# Nanobody substitutions against a DUF2249 domain-containing protein

Target, a DUF2249 domain-containing protein from Ignavibacteriota: MTFTAPEWVKENKTAFEYDAQLDLMKGIHPLNFVLSKMEELQSDEIFVLKTGFVPQPLIDKMNELGYQTFTEVVSTSLFHTYIKK

Starting nanobody, numbered sequentially along its chain: EVQLVESGGGLVQPGGSLRLSCAASGRTFRATFMGWYRQAPGKGRELVAGIIVGQNATGYADSVKGRFTISRDNAKNTLYLQMNSLRPEDTAVYYCAFPVQIGGGLFAPSKEYWGQGTLVTVSS

The predicted pose of the binder on its target:
Amino acid sequence: MTFTAPEWVKENKTAFEYDAQLDLMKGIHPLNFVLSKMEELQSDEIFVLKTGFVPQPLIDKMNELGYQTFTEVVSTSLFHTYIKK
Amino acid sequence: EVQLVESGGGLVQPGGSLRLSCAASGRTFRATFMGWYRQAPGKGRELVAGIIVGQNATGYADSVKGRFTISRDNAKNTLYLQMNSLRPEDTAVYYCAFPVQIGGGLFAPSKEYWGQGTLVTVSS
Repeated sequence: MTFTAPEWVKENKTAFEYDAQLDLMKGIHPLNFVLSKMEELQSDEIFVLKTGFVPQPLIDKMNELGYQTFTEVVSTSLFHTYIKK
Repeated sequence: EVQLVESGGGLVQPGGSLRLSCAASGRTFRATFMGWYRQAPGKGRELVAGIIVGQNATGYADSVKGRFTISRDNAKNTLYLQMNSLRPEDTAVYYCAFPVQIGGGLFAPSKEYWGQGTLVTVSS
């Protein structure tokens, strides 16, 4: 599945990836982990969150905190959300 | 509740075109993703085209890129799939689906609303 990504997705290095699918199936909501990793990121690095759905409330929260986001569909029931400072 | 009804399927020759529609009815909702899926006989359901609503971004499976175009009207009640240069391997039941987030949590799951499907047959 191909979506047109912003240049910052292509121009910046992925520093961390997190596949949240299993934790979310167990009802574990890893907000603190995501926030902690975002604080560790450099301004030219990307955190990639992997989910089975578009995590719109998390996307809204990241945008409110001033982070940039981009979400793409990779395959059936697999979404990647790219987050940058 | 939201109800989805697909239409526009049929029998078409290879190289032909069809336009599928997905009409949404029922309560007002905010979809975050709108997709067209297909299921060929004996195969799993696959995503062929999608719109990520908050980004107004469209994407396509490699097998249909350049041939299919997804769109929606401004009222957001109808999703379309324009299918050009159809091939026998495009034969499938086509479904629309609109996952709608339920609840208020940051990782709130989506409820998927699916149509009943519309059959597309591409044959000589």

All structures and binding effects described here were predicted by a model, not measured in a laboratory.

## Phe33→Leu/Gly105→Val

This pair, in CDR1 and CDR3, was predicted to weaken binding relative to the starting design, which remained the reference. Phe33 had rested against the target's Val73 and Phe79, while Gly105 had only grazed its Pro57. The mutant could not be placed reliably, so either the lost ring or the added bulk may have been responsible.

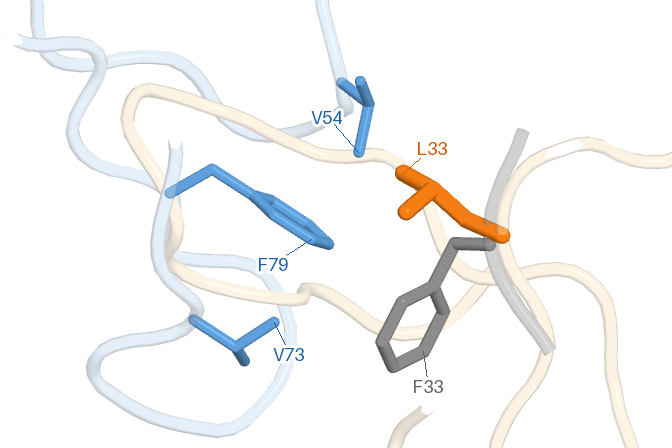
Phe33→Leu, overlaid on the earlier design's pose near target Val54, Val73 and Phe79, with the old side chain gray, the new one orange and target residues blue. Here and below, any dashes link polar atoms that lie close in one sampled model; the text counts only contacts that most of the models share.

## Gln55→Thr

With threonine at CDR2 position 55, predicted affinity fell, and the reference stood. Gln55 had packed against the target's Phe70 and Thr71 and hydrogen-bonded to the Thr71 backbone. The mutant's pose was uncertain, but the shorter threonine probably could not reach that strand in the same way.

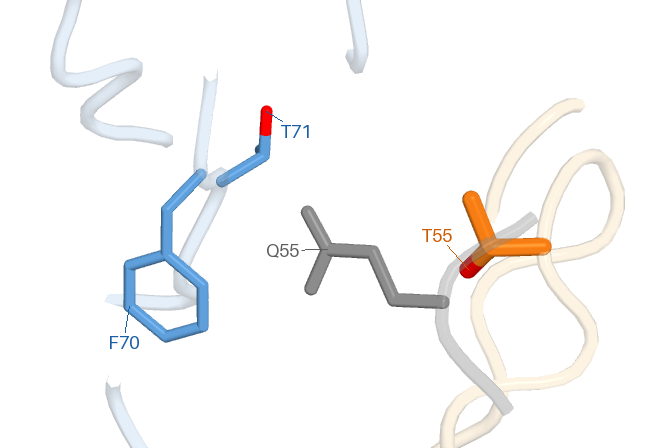
Gln55→Thr beside target Phe70 and Thr71.

## Leu106→Tyr

Tyrosine at CDR3 position 106 improved the modelled interface, and this mutant became the reference. Leucine had contacted the target's helical residues Leu31, Pro57 and Leu58. Tyrosine kept these contacts and also reached Lys61, suggesting that a ring could cover the hydrophobic patch while lying along the lysine's aliphatic stem.

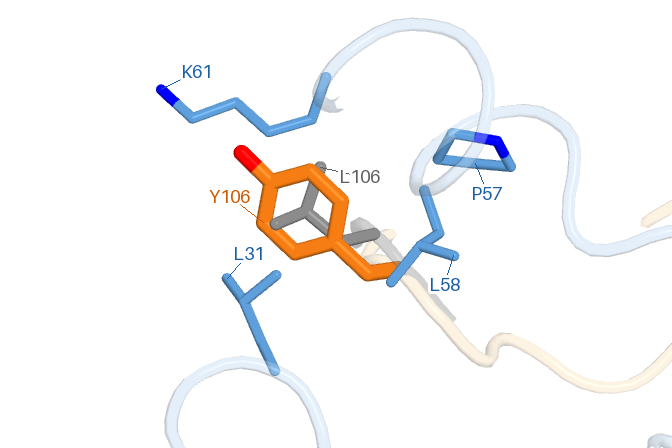
Leu106→Tyr with target Leu31, Pro57, Leu58 and Lys61.

## Ala57→Ser/Gly104→Ser

Predicted binding was stronger with these two serines, and both were carried forward. In CDR2, position 57 still brushed the target's Phe3 and exchanged a marginal contact with Phe70 for one with Thr71. CDR3 position 104 made no lasting contact in either form, and the binder's Phe107 lost its packing against target Phe53. These contacts did not explain the gain.

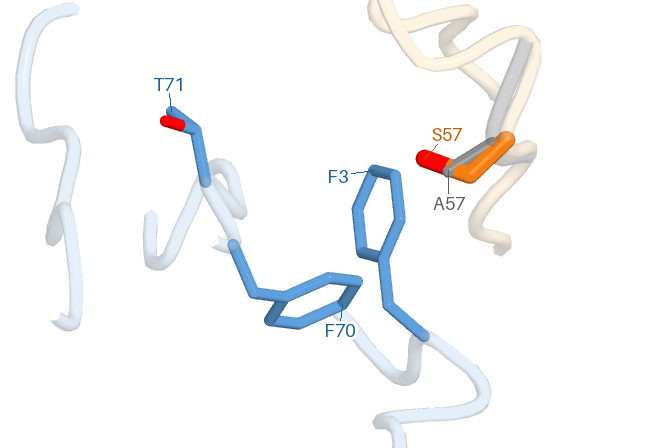
Ala57→Ser near target Phe3, Phe70 and Thr71.

## Thr32→Trp

The predicted effect of tryptophan at CDR1 position 32 was positive, making this the new reference. Both side chains packed against the target's Val54 and Gln56, so the larger indole may simply have covered them more fully. Elsewhere, the binder's Gln101 lost contact with target Pro57.

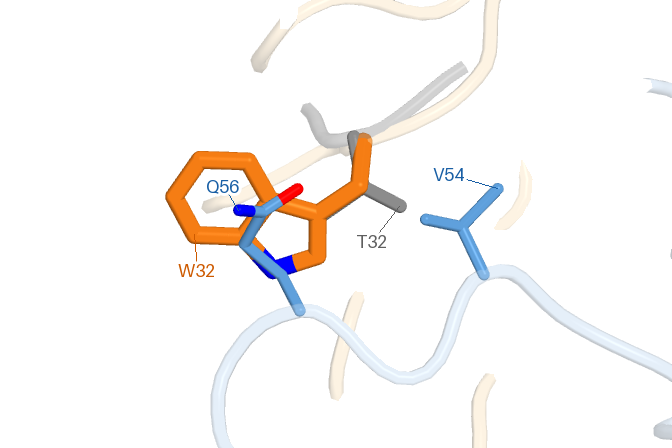
Thr32→Trp against target Val54 and Gln56.

## Gly50→Phe/Ser57→Ile/Thr58→Asn

The modelled interface deteriorated sharply with these CDR2 substitutions, and none was kept. The original small residues had lightly touched the target's N-terminus: Gly50 at Met1 and Phe3, Ser57 at Phe3 and Thr71, and Thr58 at Thr2 and Phe3. No dependable binding mode emerged for the mutant. Crowding was a plausible cause, though no single substitution could be blamed.

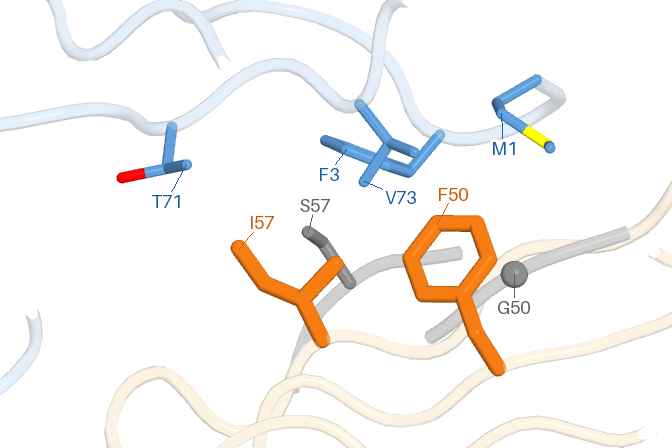
Gly50→Phe and Ser57→Ile near target Met1, Phe3, Thr71 and Val73.

## Trp32→Thr/Asn56→Gly

Restoring Thr32 alongside a glycine in CDR2 lowered predicted affinity, so the reference kept Trp32 and Asn56. Threonine held the target's Val54 but lost Gln56, while the binder's Gln101 regained target Pro57. Position 56 of the binder had no persistent contact before or after. The result fitted the earlier benefit of tryptophan, although glycine may also have loosened the loop.

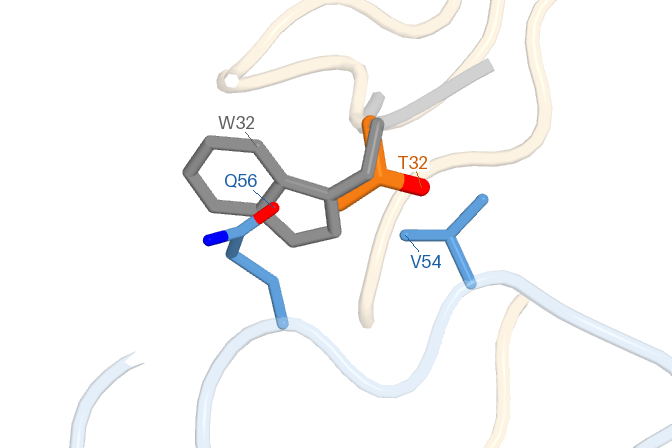
Trp32→Thr beside target Val54 and Gln56.

## Ile52→Asp

Aspartate at CDR2 position 52 was predicted to weaken binding greatly and was discarded. Ile52 had nestled among the target's Phe3, Thr71, Glu72 and Phe79. The model found no convincing pose for the mutant. A carboxylate would probably be costly to bury between aromatic rings, especially near an acidic residue.

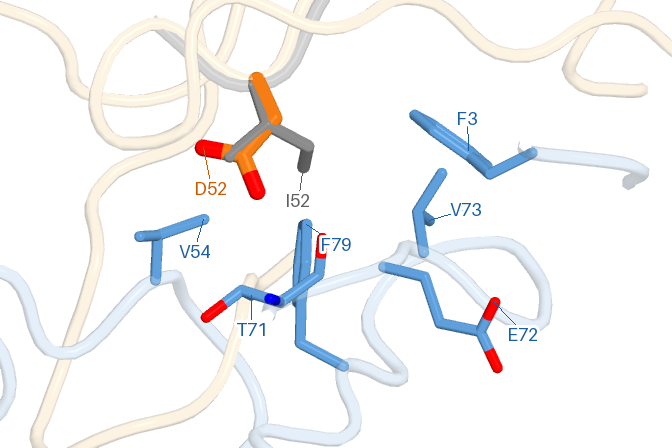
Ile52→Asp, overlaid on the earlier design's pose among target Phe3, Val54, Thr71, Glu72, Val73 and Phe79.

## Tyr106→Ile

Isoleucine at position 106 gave weaker predicted binding, and tyrosine stayed. The mutant preserved packing with the target's Leu31, Pro57 and Leu58, along with a backbone-to-backbone hydrogen bond to Leu58 that the reference also made. It lost Lys61, apparently because the branched side chain was too short.

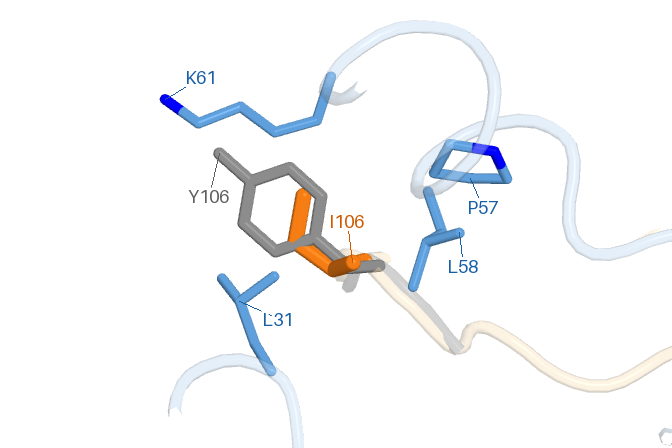
Tyr106→Ile with target Leu31, Pro57, Leu58 and Lys61.

## Ser57→Ala

Returning position 57 to alanine had a negative predicted effect, so serine was retained. Alanine still skimmed the target's Phe3 but no longer touched Thr71. This isolated reversal suggested that Ser57 had contributed to the gain from the serine pair, perhaps because its hydroxyl suited the neighboring polar threonine, though no hydrogen bond was seen.

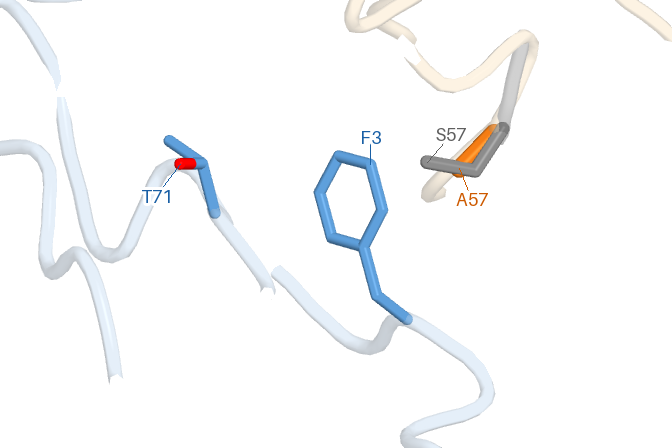
Ser57→Ala near target Phe3 and Thr71.

## Tyr106→Leu

Predicted affinity fell when the original leucine was restored, leaving the reference unchanged. Like isoleucine, it kept the target's Leu31, Pro57 and Leu58 and the backbone hydrogen bond but missed Lys61. The adjacent binder residue Phe107 also lost target Leu49. Hydrophobicity alone thus seemed insufficient at position 106.

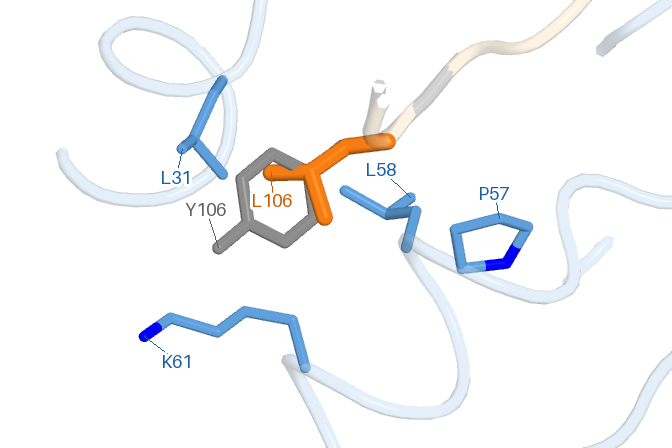
Tyr106→Leu with target Leu31, Pro57, Leu58 and Lys61.

## Gly54→Asn/Pro99→Asp

Predicted binding was much weaker with this CDR2 and CDR3 pair, which was not adopted. Asn54 packed against the target's Gln56, which glycine had only grazed, and Asp99 lightly touched target Phe79, where proline had made no stable contact. The binder's Ile52 lost target Glu72. These modest shifts did not account for so large a drop; altered loop geometry from replacing glycine or proline was one possibility.

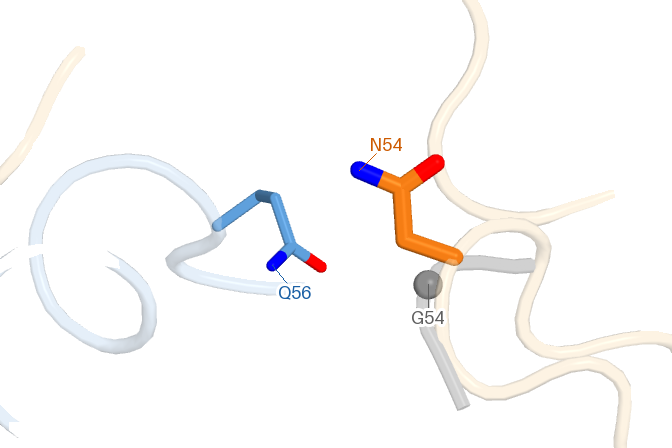
Gly54→Asn beside target Gln56.

## Ala31→Thr/Trp32→Thr/Pro99→Asp

Together, these CDR1 and CDR3 substitutions were predicted to strengthen binding, and the mutant became the reference. Binder position 31 stayed without a regular contact, Thr32 kept the target's Val54 but gave up Gln56, and Asp99 again brushed target Phe79. CDR3 contacts shifted: Gln101 gained target Pro57 as Tyr106 lost it, and Pro109 gained target Phe53.

No single substitution could be credited, but Trp32 was evidently dispensable in this combination. Asp99 was also tolerated, which cast suspicion on Asn54 in the preceding mutant without establishing it as the cause.

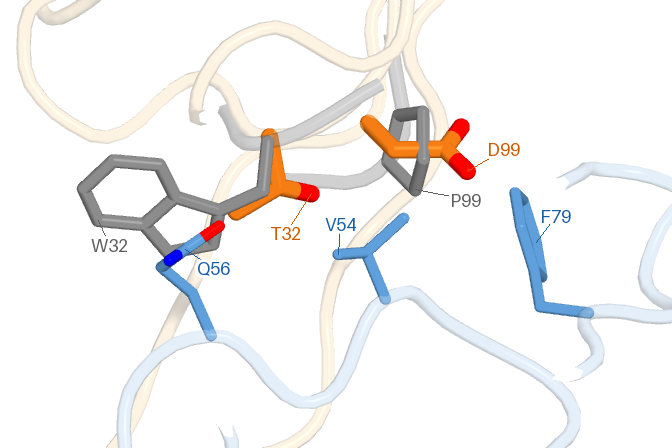
Trp32→Thr and Pro99→Asp with target Val54, Gln56 and Phe79.

## Ser57→Phe/Thr58→Arg/Tyr106→Trp

With these three larger side chains the modelled interface deteriorated, and the reference held. Phe57 packed against the target's Phe3 and Phe70, while Arg58, like threonine, only skimmed its Thr2, Phe3 and Thr4. Trp106 kept target Leu31, Lys61 and the backbone hydrogen bond, but traded Leu58 packing for Pro57.

In CDR2, Ile52 gained target Val54, and Gln55 gained packing with target Ile59 and a hydrogen bond to Thr69. Framework Tyr37 lost target Thr76. The added bulk may have shifted the nanobody, so that new contacts came at the expense of overall fit.

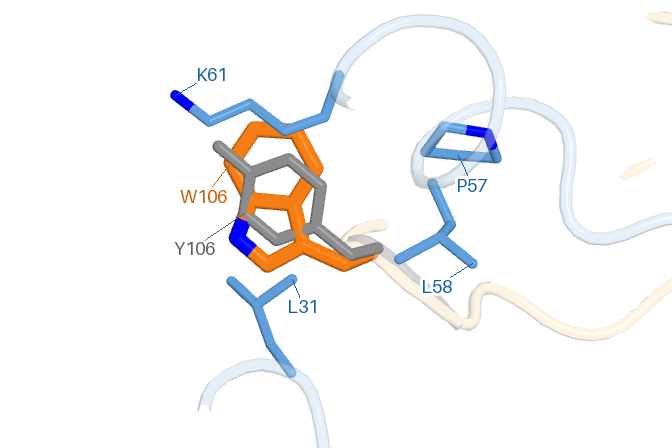
Tyr106→Trp with target Leu31, Pro57, Leu58 and Lys61.

## Gln55→Leu/Tyr106→Glu/Pro109→Ser

Predicted affinity fell steeply for this triple mutant, which was set aside. Leu55 lost the hydrogen bond to the target's Thr71 and the packing on Phe70, merely grazing Gln56, Ile59 and Thr71. Glu106 kept target Leu31 and the backbone hydrogen bond but lost packing with Leu58 and Lys61, despite a charge complementary to the lysine. Ser109 let go of target Phe53.

The binder's Ser110 picked up Phe53 and its Phe107 gained target His29, evidently without compensating. With several contact points disturbed at once, the loss could not be apportioned.

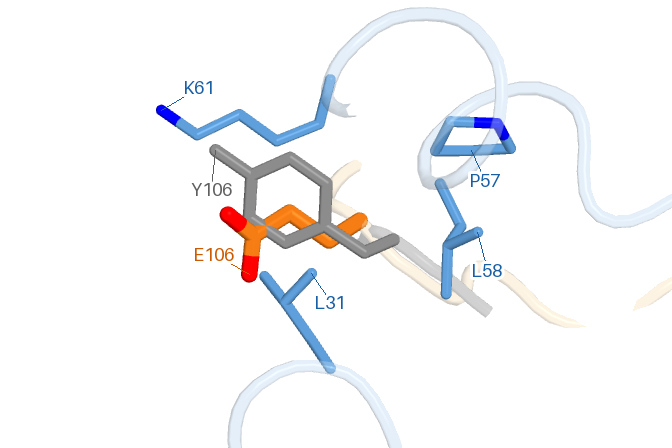
Tyr106→Glu with target Leu31, Pro57, Leu58 and Lys61.

## Tyr106→Phe

Phenylalanine at position 106 left predicted binding essentially unchanged, and the reference kept tyrosine. It reproduced the packing against the target's Leu31, Leu58 and Lys61 and the backbone hydrogen bond to Leu58. The ring, rather than the hydroxyl, therefore appeared to supply tyrosine's advantage.

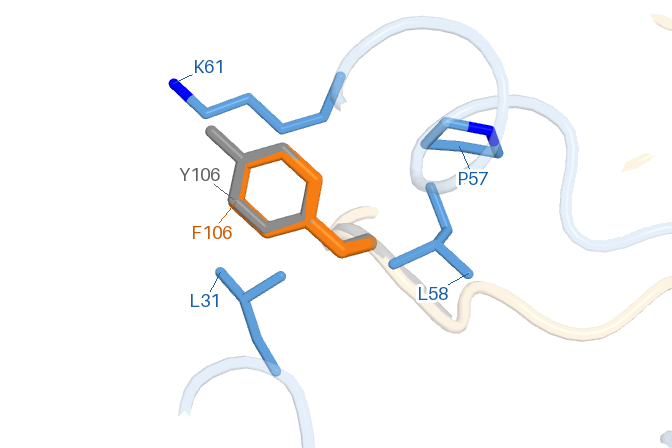
Tyr106→Phe with target Leu31, Pro57, Leu58 and Lys61.

## The resulting design and the target's preferences

The best design carried Ala31→Thr/Ala57→Ser/Pro99→Asp/Gly104→Ser/Leu106→Tyr, with position 32 back at threonine. Its predicted binding was much stronger than that of the starting nanobody, and its interface was modelled with confidence.

Final sequence: EVQLVESGGGLVQPGGSLRLSCAASGRTFRTTFMGWYRQAPGKGRELVAGIIVGQNSTGYADSVKGRFTISRDNAKNTLYLQMNSLRPEDTAVYYCAFDVQIGSGYFAPSKEYWGQGTLVTVSS

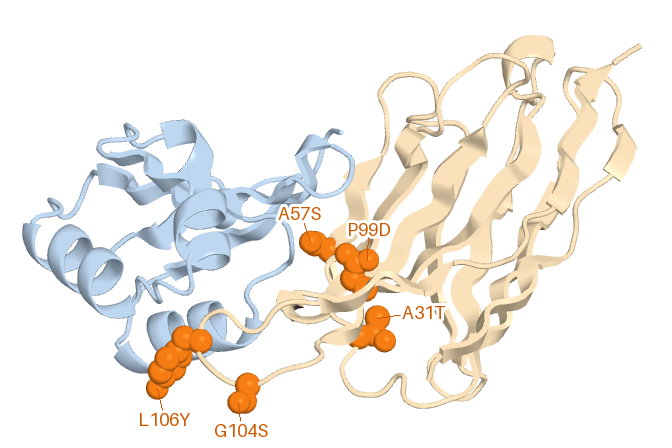
The whole final complex, with the target pale blue, the binder pale orange and the side chains that differ from the start as orange spheres.

On the target's helical patch, the predictions favored tyrosine or phenylalanine at binder position 106, spanning target Leu31, Leu58 and Lys61. Beside it, Phe107 was never varied but packed against target Leu24, Pro30, Leu31, Leu49 and Leu58. The binder's Gln101 and Pro109 covered target Pro57 and Phe53, respectively.

Along the target's strands, the predictions favored hydrophobic Ile52 against Phe3, Thr71, Glu72 and Phe79, Gln55 for its hydrogen bond to the Thr71 backbone, and a small, polar Ser57. Phe33, on target Val73 and Phe79, looked worth keeping, though it was never changed alone. At position 32, over target Val54, the choice between tryptophan and threonine depended on accompanying substitutions. The untested framework contributed too: Tyr37 packed against target Thr76, Leu47 against Met1 and Val73, and Tyr60 and Asp62 hydrogen-bonded to Thr2.

The predictions argued against aspartate at binder position 52, threonine at 55, and leucine or isoleucine at 106. Less certainly, because they came only in combinations, they also disfavored bulky residues at 50 and 57, replacing Gly54, leucine at 55, and glutamate or tryptophan at 106.